Variants of a minibinder against exodeoxyribonuclease III

The binder covered a largely hydrophobic surface of exodeoxyribonuclease III: a strand near the start of the target chain, a neighbouring helix, and a patch that included residues near the chain's end. All structures were computed, and effects on binding were judged from those models rather than measured.

Target sequence: NILNITIINIYAPNSGSSMYVKQILLNFRNQIDHNTIILGDFNMTLSPLDRSSRQKLNKETIDLNNTINNLDLTDIYRIYHPTKSEYTFFSAAHGSFSKIDHILCHKANVSKYKKI

Starting binder, 78 residues: MERETLDSMRSTGEFIRAQLENGAIPDPRRVRVRLIFGSPDEDIGFDVSAEMLIRLRTRAERRRYLATLRPVPPGPRQ

Structure prediction before any mutation:
Amino acid sequence: NILNITIINIYAPNSGSSMYVKQILLNFRNQIDHNTIILGDFNMTLSPLDRSSRQKLNKETIDLNNTINNLDLTDIYRIYHPTKSEYTFFSAAHGSFSKIDHILCHKANVSKYKKI
Amino acid sequence: MERETLDSMRSTGEFIRAQLENGAIPDPRRVRVRLIFGSPDEDIGFDVSAEMLIRLRTRAERRRYLATLRPVPPGPRQ
């Protein structure tokens, strides 16, 4: 049998990134099934653990997280590293570190990708 | 567009290799990948071989493989 995997790659701009990612997810909502992986440079954090300042999430990020959850998607890295802080970006303007690349999978298959 | 697509092929190949290592994908010959790259106003995809994505090690190899592919609209599922 052939397993079909859909990979949606995101390369978000440095401004308006949350709306950009949200629009991509909604554009492809009818193609998101159990075997869909969404990955790439979202150019934004999704969790307070994704940035060194640990500030509260802003409204746009909360809205994107709600969209992710409504599509039955989850952040694989955070599932398997619930308290780990790993950063891929440094903002000189804010003097802070953040994780801005992400991998989302469908909740039904999260156990399948346990070791990423 | 080509640059982003080639980077996407590399990243996807890395993801698939990790799943082979952890056992989530037992045989890449039995896996087909629809690779989607688009924008809010336009979407373009490629049907690619998982086996090819893990075999192609350089940007030049990925570019040559990409040149053999026909872009397809991903389309909504019915």
């Amino acid at each position: 049998n052939i397993l079909n995997i859909t990979i949606i790659n995101i390369y978000a701009p440095n401004s308006g990134s949350s709306m950009y990612v949200k629009q991509i997810l909604l554009n492809f909502r009818n193609q998101i099934d159990h075997n869909t992986i969404i990955l790439g440079d979202f150019n934004m954090t999704l969790s307070p653990l994704d940035r060194s300042s640990r500030q509260k999430l802003n409204k746009e990020t909360i809205d994107l997280n709600n969209t992710i959850n409504n599509l039955d998607l989850t952040d694989i890295y955070r599932i398997y590293h619930p308290t780990k802080s790993e950063y891929t970006f440094f903002s000189a303007a804010h003097g802070s570190f953040s994780k801005i690349d992400h991998i989302l999978c469908h909740k039904a298959n999260v156990s399948k990708y346990k070791k990423i | 567009m080509e640059r982003e697509t080639l980077d996407s092929m590399r990243s996807t190949g890395e993801f698939i290799r990790a799943q082979l290592e952890n056992g989530a994908i037992p045989d890449p010959r039995r896996v087909r990948v629809r690779l989607i790259f688009g924008s809010p106003d336009e979407d373009i995809g490629f049907d690619v071989s998982a086996e090819m994505l893990i075999r192609l090690r350089t940007r030049a190899e990925r570019r040559r493989y990409l040149a053999t592919l026909r872009p397809v609209p991903p389309g909504p599922r019915q």

Initially, the binder's first strand paired backbone to backbone with target L3, I5, I7 and N9. Its first helix set F15 against target I37, L39 and Y113, while its loops reached the target helix around Y20 and F28.

The first mutant combined A18R and I36L, and predicted affinity rose. On the binder strand, L36 kept the backbone bonds and the packing against target I8 and F28, and also reached T6 and Q31, perhaps because leucine branches farther from the backbone. Helix residue R18 made no steady contact, though its contribution was not tested separately. Both changes entered the current lead.

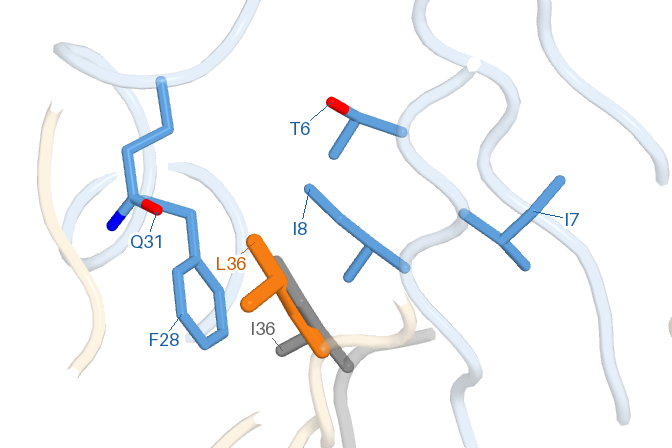
I36L beside target T6, I8, F28 and Q31, with the old side chain gray, the new one orange and target residues blue. Throughout, dashed lines are the polar contacts of just the one model drawn; only those that persist from model to model count as bonds in the text.

With A24V, L36I and R77F, predicted affinity fell. Restoring isoleucine gave up that position's contact with target Q31, a possible cause. In the binder's loops, V24 still met target K112 and F77 found target N4, without offsetting the loss.

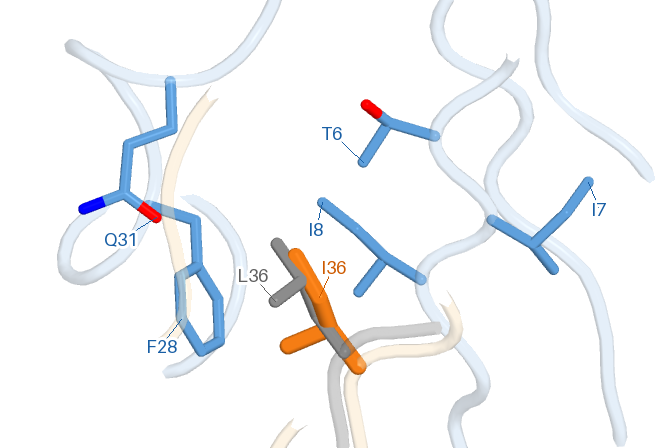
L36I among target T6, I8, F28 and Q31.

N22R, V31L and L36M together reduced predicted binding. Binder N22 had hydrogen-bonded to the backbone of target K115, whereas the longer arginine only grazed that region. M36 missed target Q31, and L31 retained target L3 and I5. Either lost interaction could have mattered.

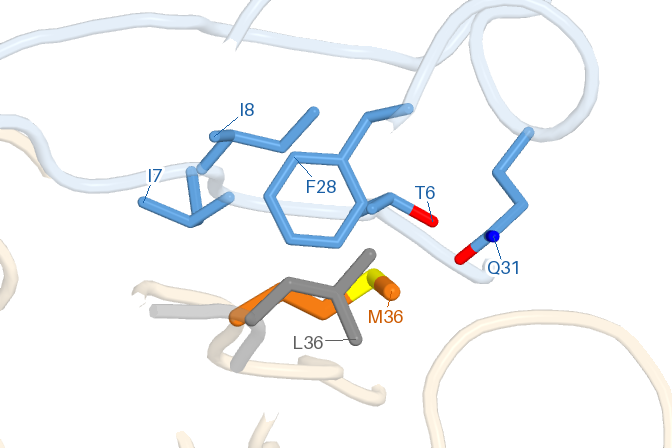
L36M with target T6, I8, F28 and Q31.

Predicted binding was reduced by R30W, F37W and P74W. The binder shifted, and the backbone at its position 30 paired with target I5 instead of L3. W74 lay across target I24, N27 and F28, but W37 scarcely reached the target, and binder F15 left target Y113. The bulky rings may have gained local packing at a cost elsewhere.

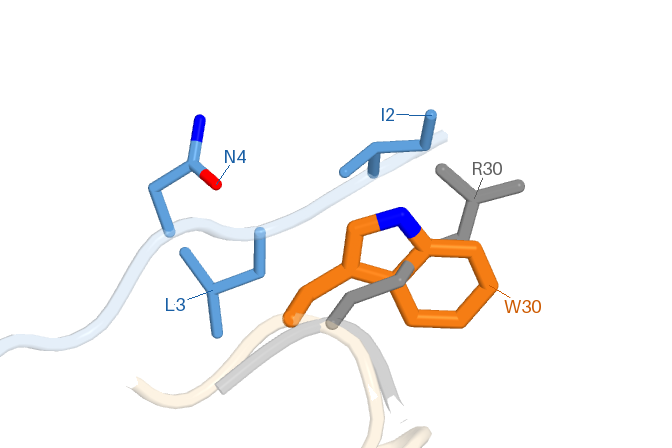
R30W near target I2, L3 and N4, with the old binder laid onto the new pose.

D7V, V31T and P40D improved predicted binding. Loop position 40 traded packing on target Y20 for a hydrogen bond to N27, whose amide suits a carboxylate partner. T31 still touched target L3 and I5, now joined by binder I25, while V7 lost the aspartate's contacts with target Y11. No single change could be credited, and all three joined the current lead.

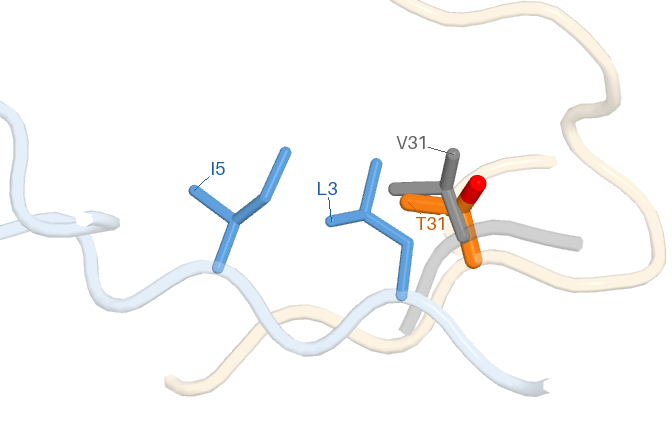
V31T against target L3 and I5.

For Q19R with R32M, predicted affinity fell. Both positions kept their partners, target Y113 for R19 and target I2, L3 and I5 for M32, so local contacts did not explain the result. Elsewhere, binder E4 and I25 lost target Y11 and L3, respectively.

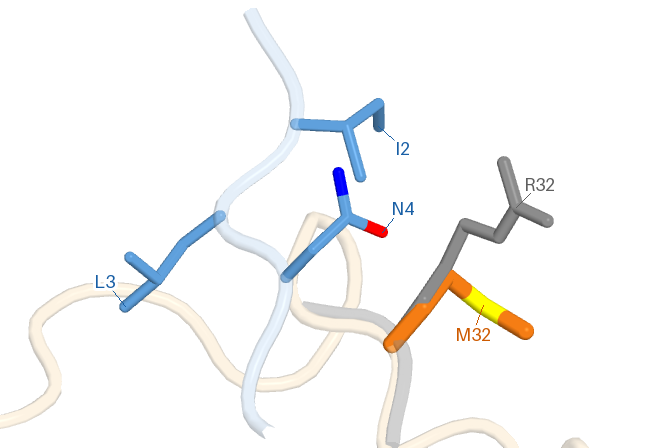
R32M beside target I2, L3 and N4.

The mutant carrying R30I, R32K and L36Q showed a steep fall in predicted affinity. It could not be placed reliably on the target, leaving its contacts unknown. A polar amide at position 36 was plausibly a poor replacement for leucine against hydrophobic target I8 and F28.

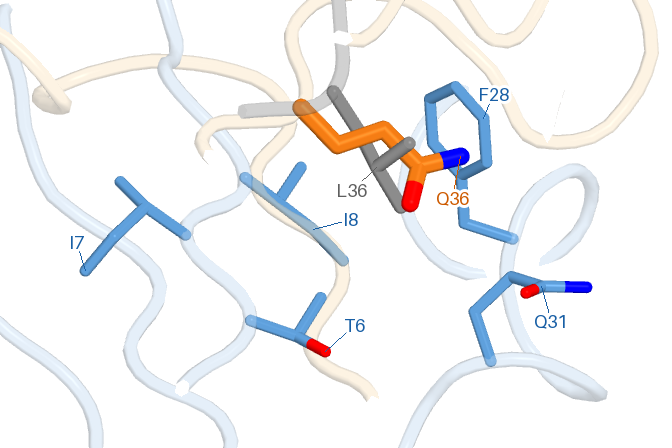
L36Q near target I8, F28 and Q31, with the mutant laid onto the earlier design's pose.

Pairing R18V with L36I reduced predicted binding. In the current lead, R18 lay along target K115 and I116, but the short valine only brushed K115. I36 again lacked the contact with target Q31, so reach may have mattered at both sites.

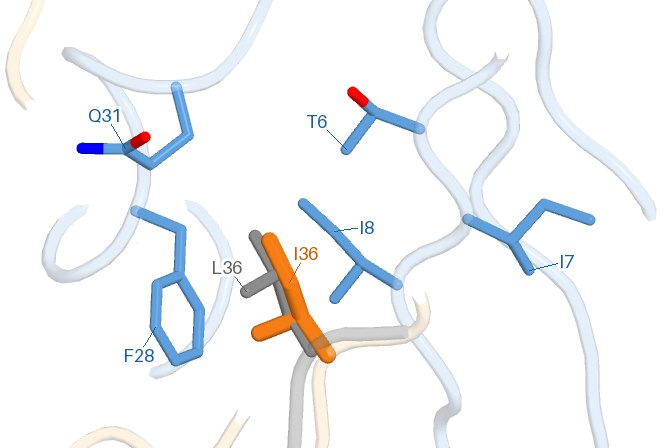
L36I alongside target T6, I8, F28 and Q31.

Predicted affinity fell sharply with Q19W and P74G. W19 spread from target Y113 onto I5, I37 and I116, while G74 exchanged packing on target F28 for a backbone hydrogen bond to Q31. The binder moved and lost contacts with target N9, Y11 and K112, suggesting that the indole or the more flexible loop disturbed the wider fit.

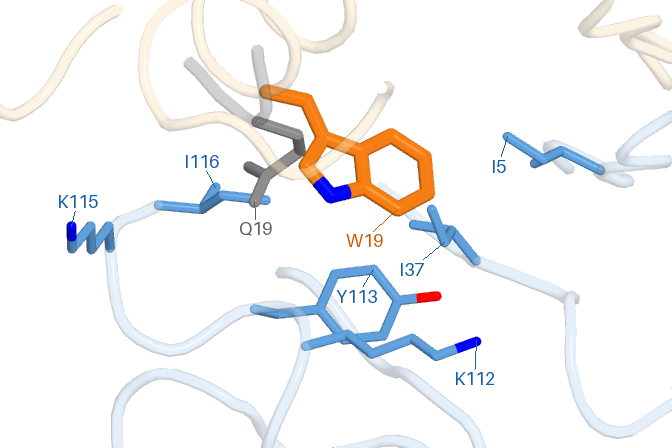
Q19W among target I5, I37, Y113 and I116.

L36F and F37E lowered predicted affinity. F36 kept target T6, I8 and F28 but not Q31, and E37 hydrogen-bonded to target N9. In a shifted pose, the binder helix gained target Y87 and T88 while losing interactions with N9, Y11 and K115, apparently an unfavorable exchange.

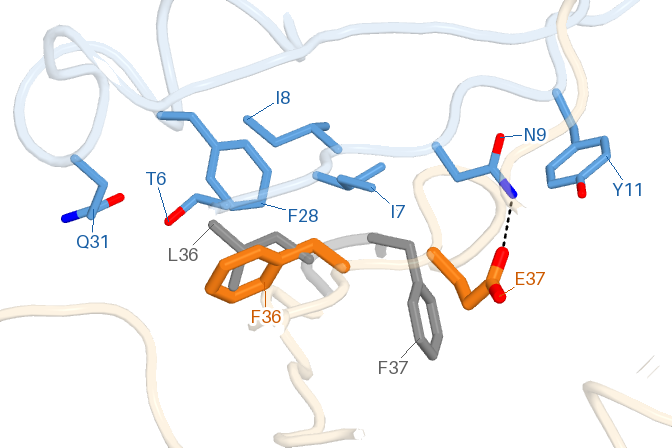
L36F and F37E with target I8, N9, Y11 and F28.

After R30E, R32K and L35P, predicted binding was greatly reduced, and no dependable pose emerged. Binder L35 had rested on target I7 from within the paired strand. Proline lacks a backbone amide hydrogen and fits strands poorly, making it a likely contributor, although the charge reversal at position 30 may also have hurt.

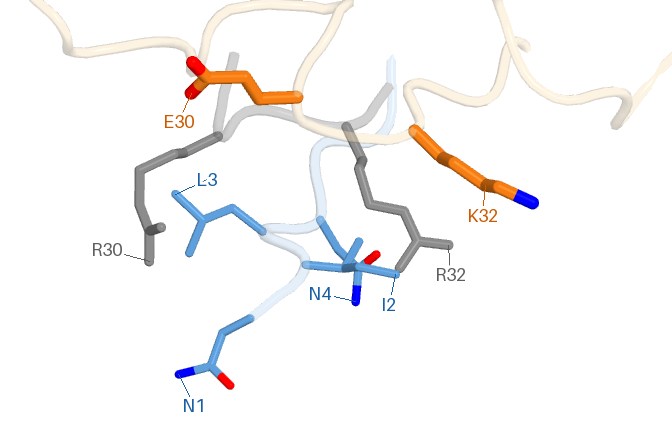
R32K and R30E near target N1, I2, L3 and N4.

T12I with T31M reduced predicted binding. I12 added target L39 to its contact with I7, and M31 stayed on target L3 and I5. However, binder I25 lost both L3 and I5, possibly crowded out by methionine, and binder N22 lost its bond to target K115.

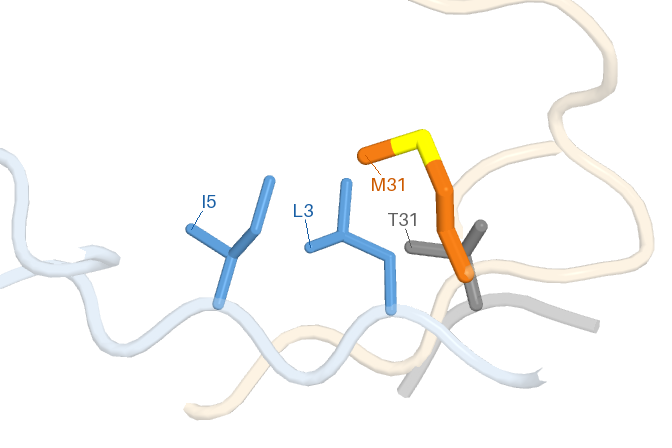
T31M beside target L3 and I5.

A large drop in predicted affinity followed F15Q and L36K. Binder F15 had filled a patch formed by target I37, L39, I103 and Y113, of which glutamine retained only L39. K36 hydrogen-bonded to target Q31 but brought a charge near I8 and F28, and the pose shifted. Both changes probably weakened hydrophobic anchoring.

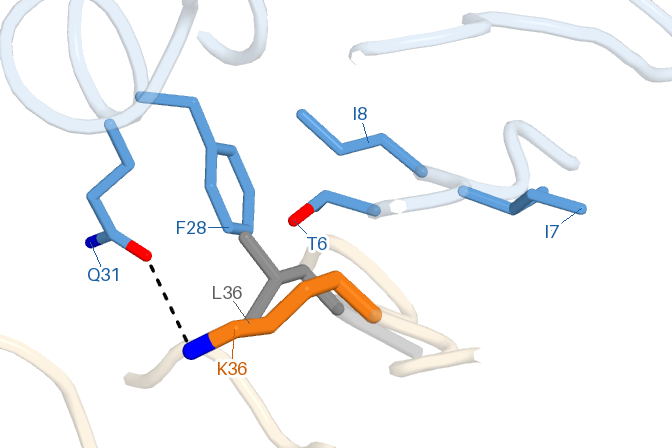
L36K among target T6, I8, F28 and Q31.

Q19M and R77E left predicted binding essentially unchanged. M19 kept target Y113 and added I5, while binder I25 lost I5, perhaps an even trade. Position 77 in the binder's tail had no steady contact with either charge. Neither change was kept.

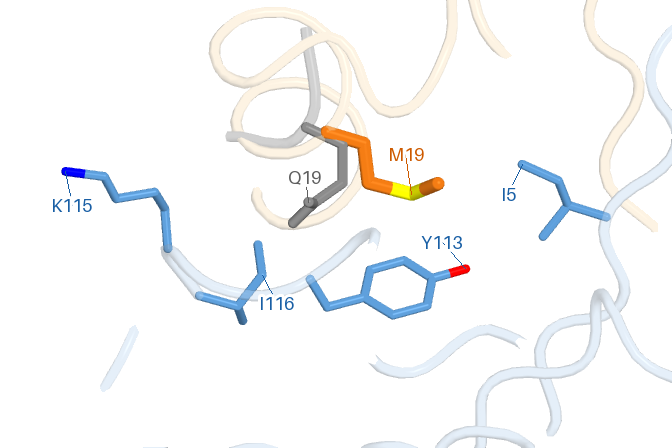
Q19M near target I5, Y113, K115 and I116.

Predicted affinity held about level with A24I and P74I. I24 met the same target residues as alanine, K112 and Y113, and I74 lost the proline's contact with target F28. These loop positions seemed fairly tolerant of isoleucine, and the current lead stayed.

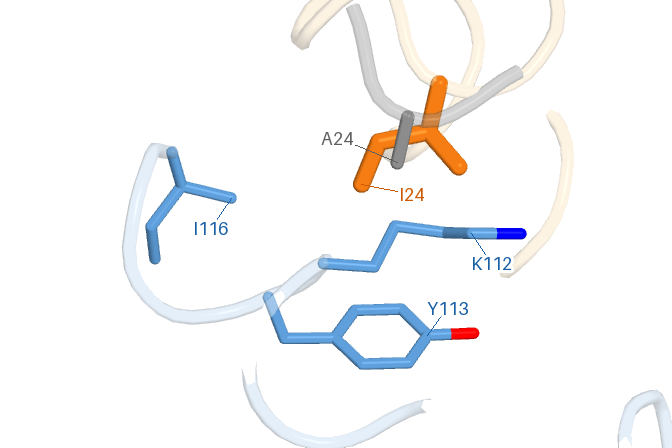
A24I beside target K112, Y113 and I116.

With T31V and F37V, predicted affinity rose. The strand pairing slid by two residues, so that binder R32 paired with target I5 and I7, and binder L36 with target N9 and Y11. V31 now packed against target I7, V37 and V7 against target Y11, and binder S8 and S11 hydrogen-bonded to target N9. Valine favors strands and may have stabilized this alignment. Both changes passed into the current lead.

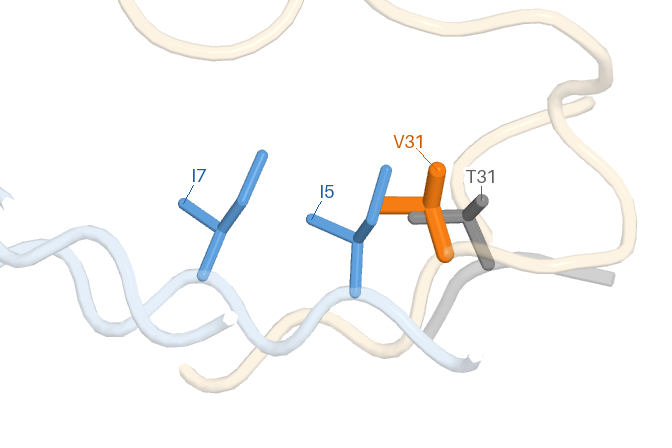
T31V with target I5 and I7, the old binder laid onto the new pose.

V7A, I16L and R18I, all in the first helix, strongly reduced predicted binding. A7 still touched target Y11, but L16 lost target I7, and I18 lost the arginine's packing and hydrogen bond at target I116. The pose shifted, possibly because those contacts had helped seat the helix.

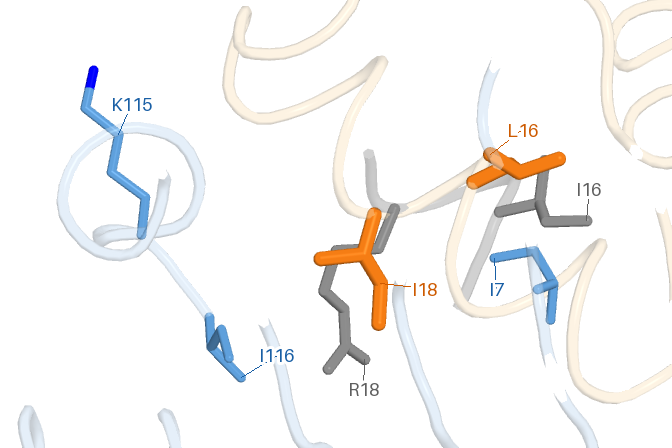
R18I and I16L near target I7, K115 and I116.

Predicted affinity fell steeply for V31L, R34W and G38L. Each added packing: L31 on target I5, W34 on target F28, and L38 on target I10, Y20 and I24. Yet hydrogen bonds from binder Q19 and N22 to target K115, and from binder D40 to target S15, disappeared. The added bulk may have strained the fit.

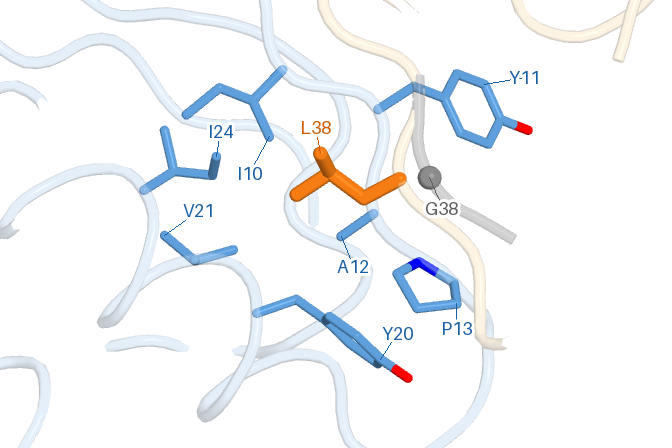
G38L among target I10, Y11, Y20 and I24.

A24L with V31S greatly reduced predicted binding. L24 kept target Y113 but lost K112, and the small, polar S31 left target I7. Binder R32 slipped back to pairing with target L3, suggesting that valine had helped hold the newer alignment, though its effect was not isolated.

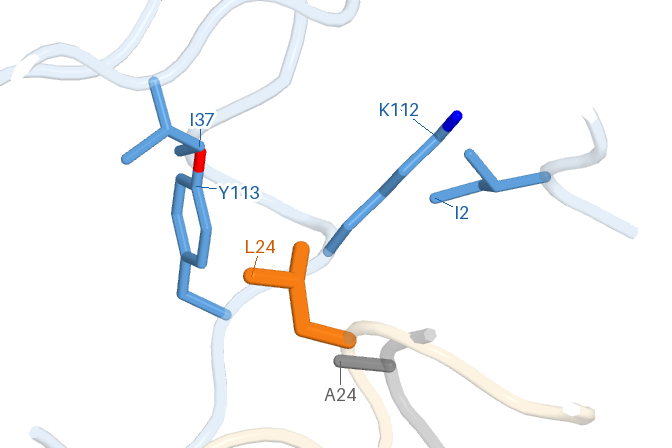
A24L near target I2, I37, K112 and Y113.

The best design overall was the lead formed by T31V and F37V, with a confidently modelled interface and predicted binding far above the start. It carried D7V, A18R, I36L, F37V and P40D, position 31 having returned to valine.

Final binder: MERETLVSMRSTGEFIRRQLENGAIPDPRRVRVRLLVGSDDEDIGFDVSAEMLIRLRTRAERRRYLATLRPVPPGPRQ

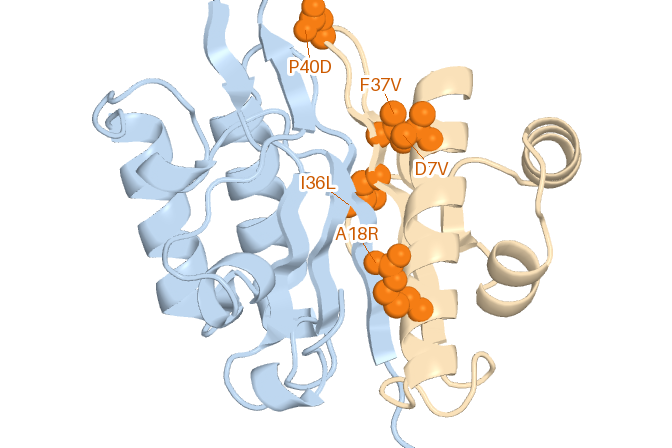
The final complex, with the target pale blue, the binder pale orange and side chains that differ from the start as orange spheres.

The predictions favored a binder strand paired along target I5 to Y11, with compact valines at binder positions 31 and 37, glycine at 38, and leucine at 36 against target I8, I24 and F28. On the binder helix, they favored aromatic F15 in the patch around target I37, L39 and Y113, I16 against target I7, and small hydroxyl side chains facing target N9. At the edges, they favored hydrogen bonding from binder R18, Q19 and N22 to the backbone of target K115 and I116, and from binder D40 to target S15. Because changes came in groups, these preferences remained inferences. The predictions disfavored mutants with proline in the paired strand, polar replacements at binder positions 15 and 36, shorter side chains in place of R18, or bulky additions that gained local packing while displacing contacts elsewhere.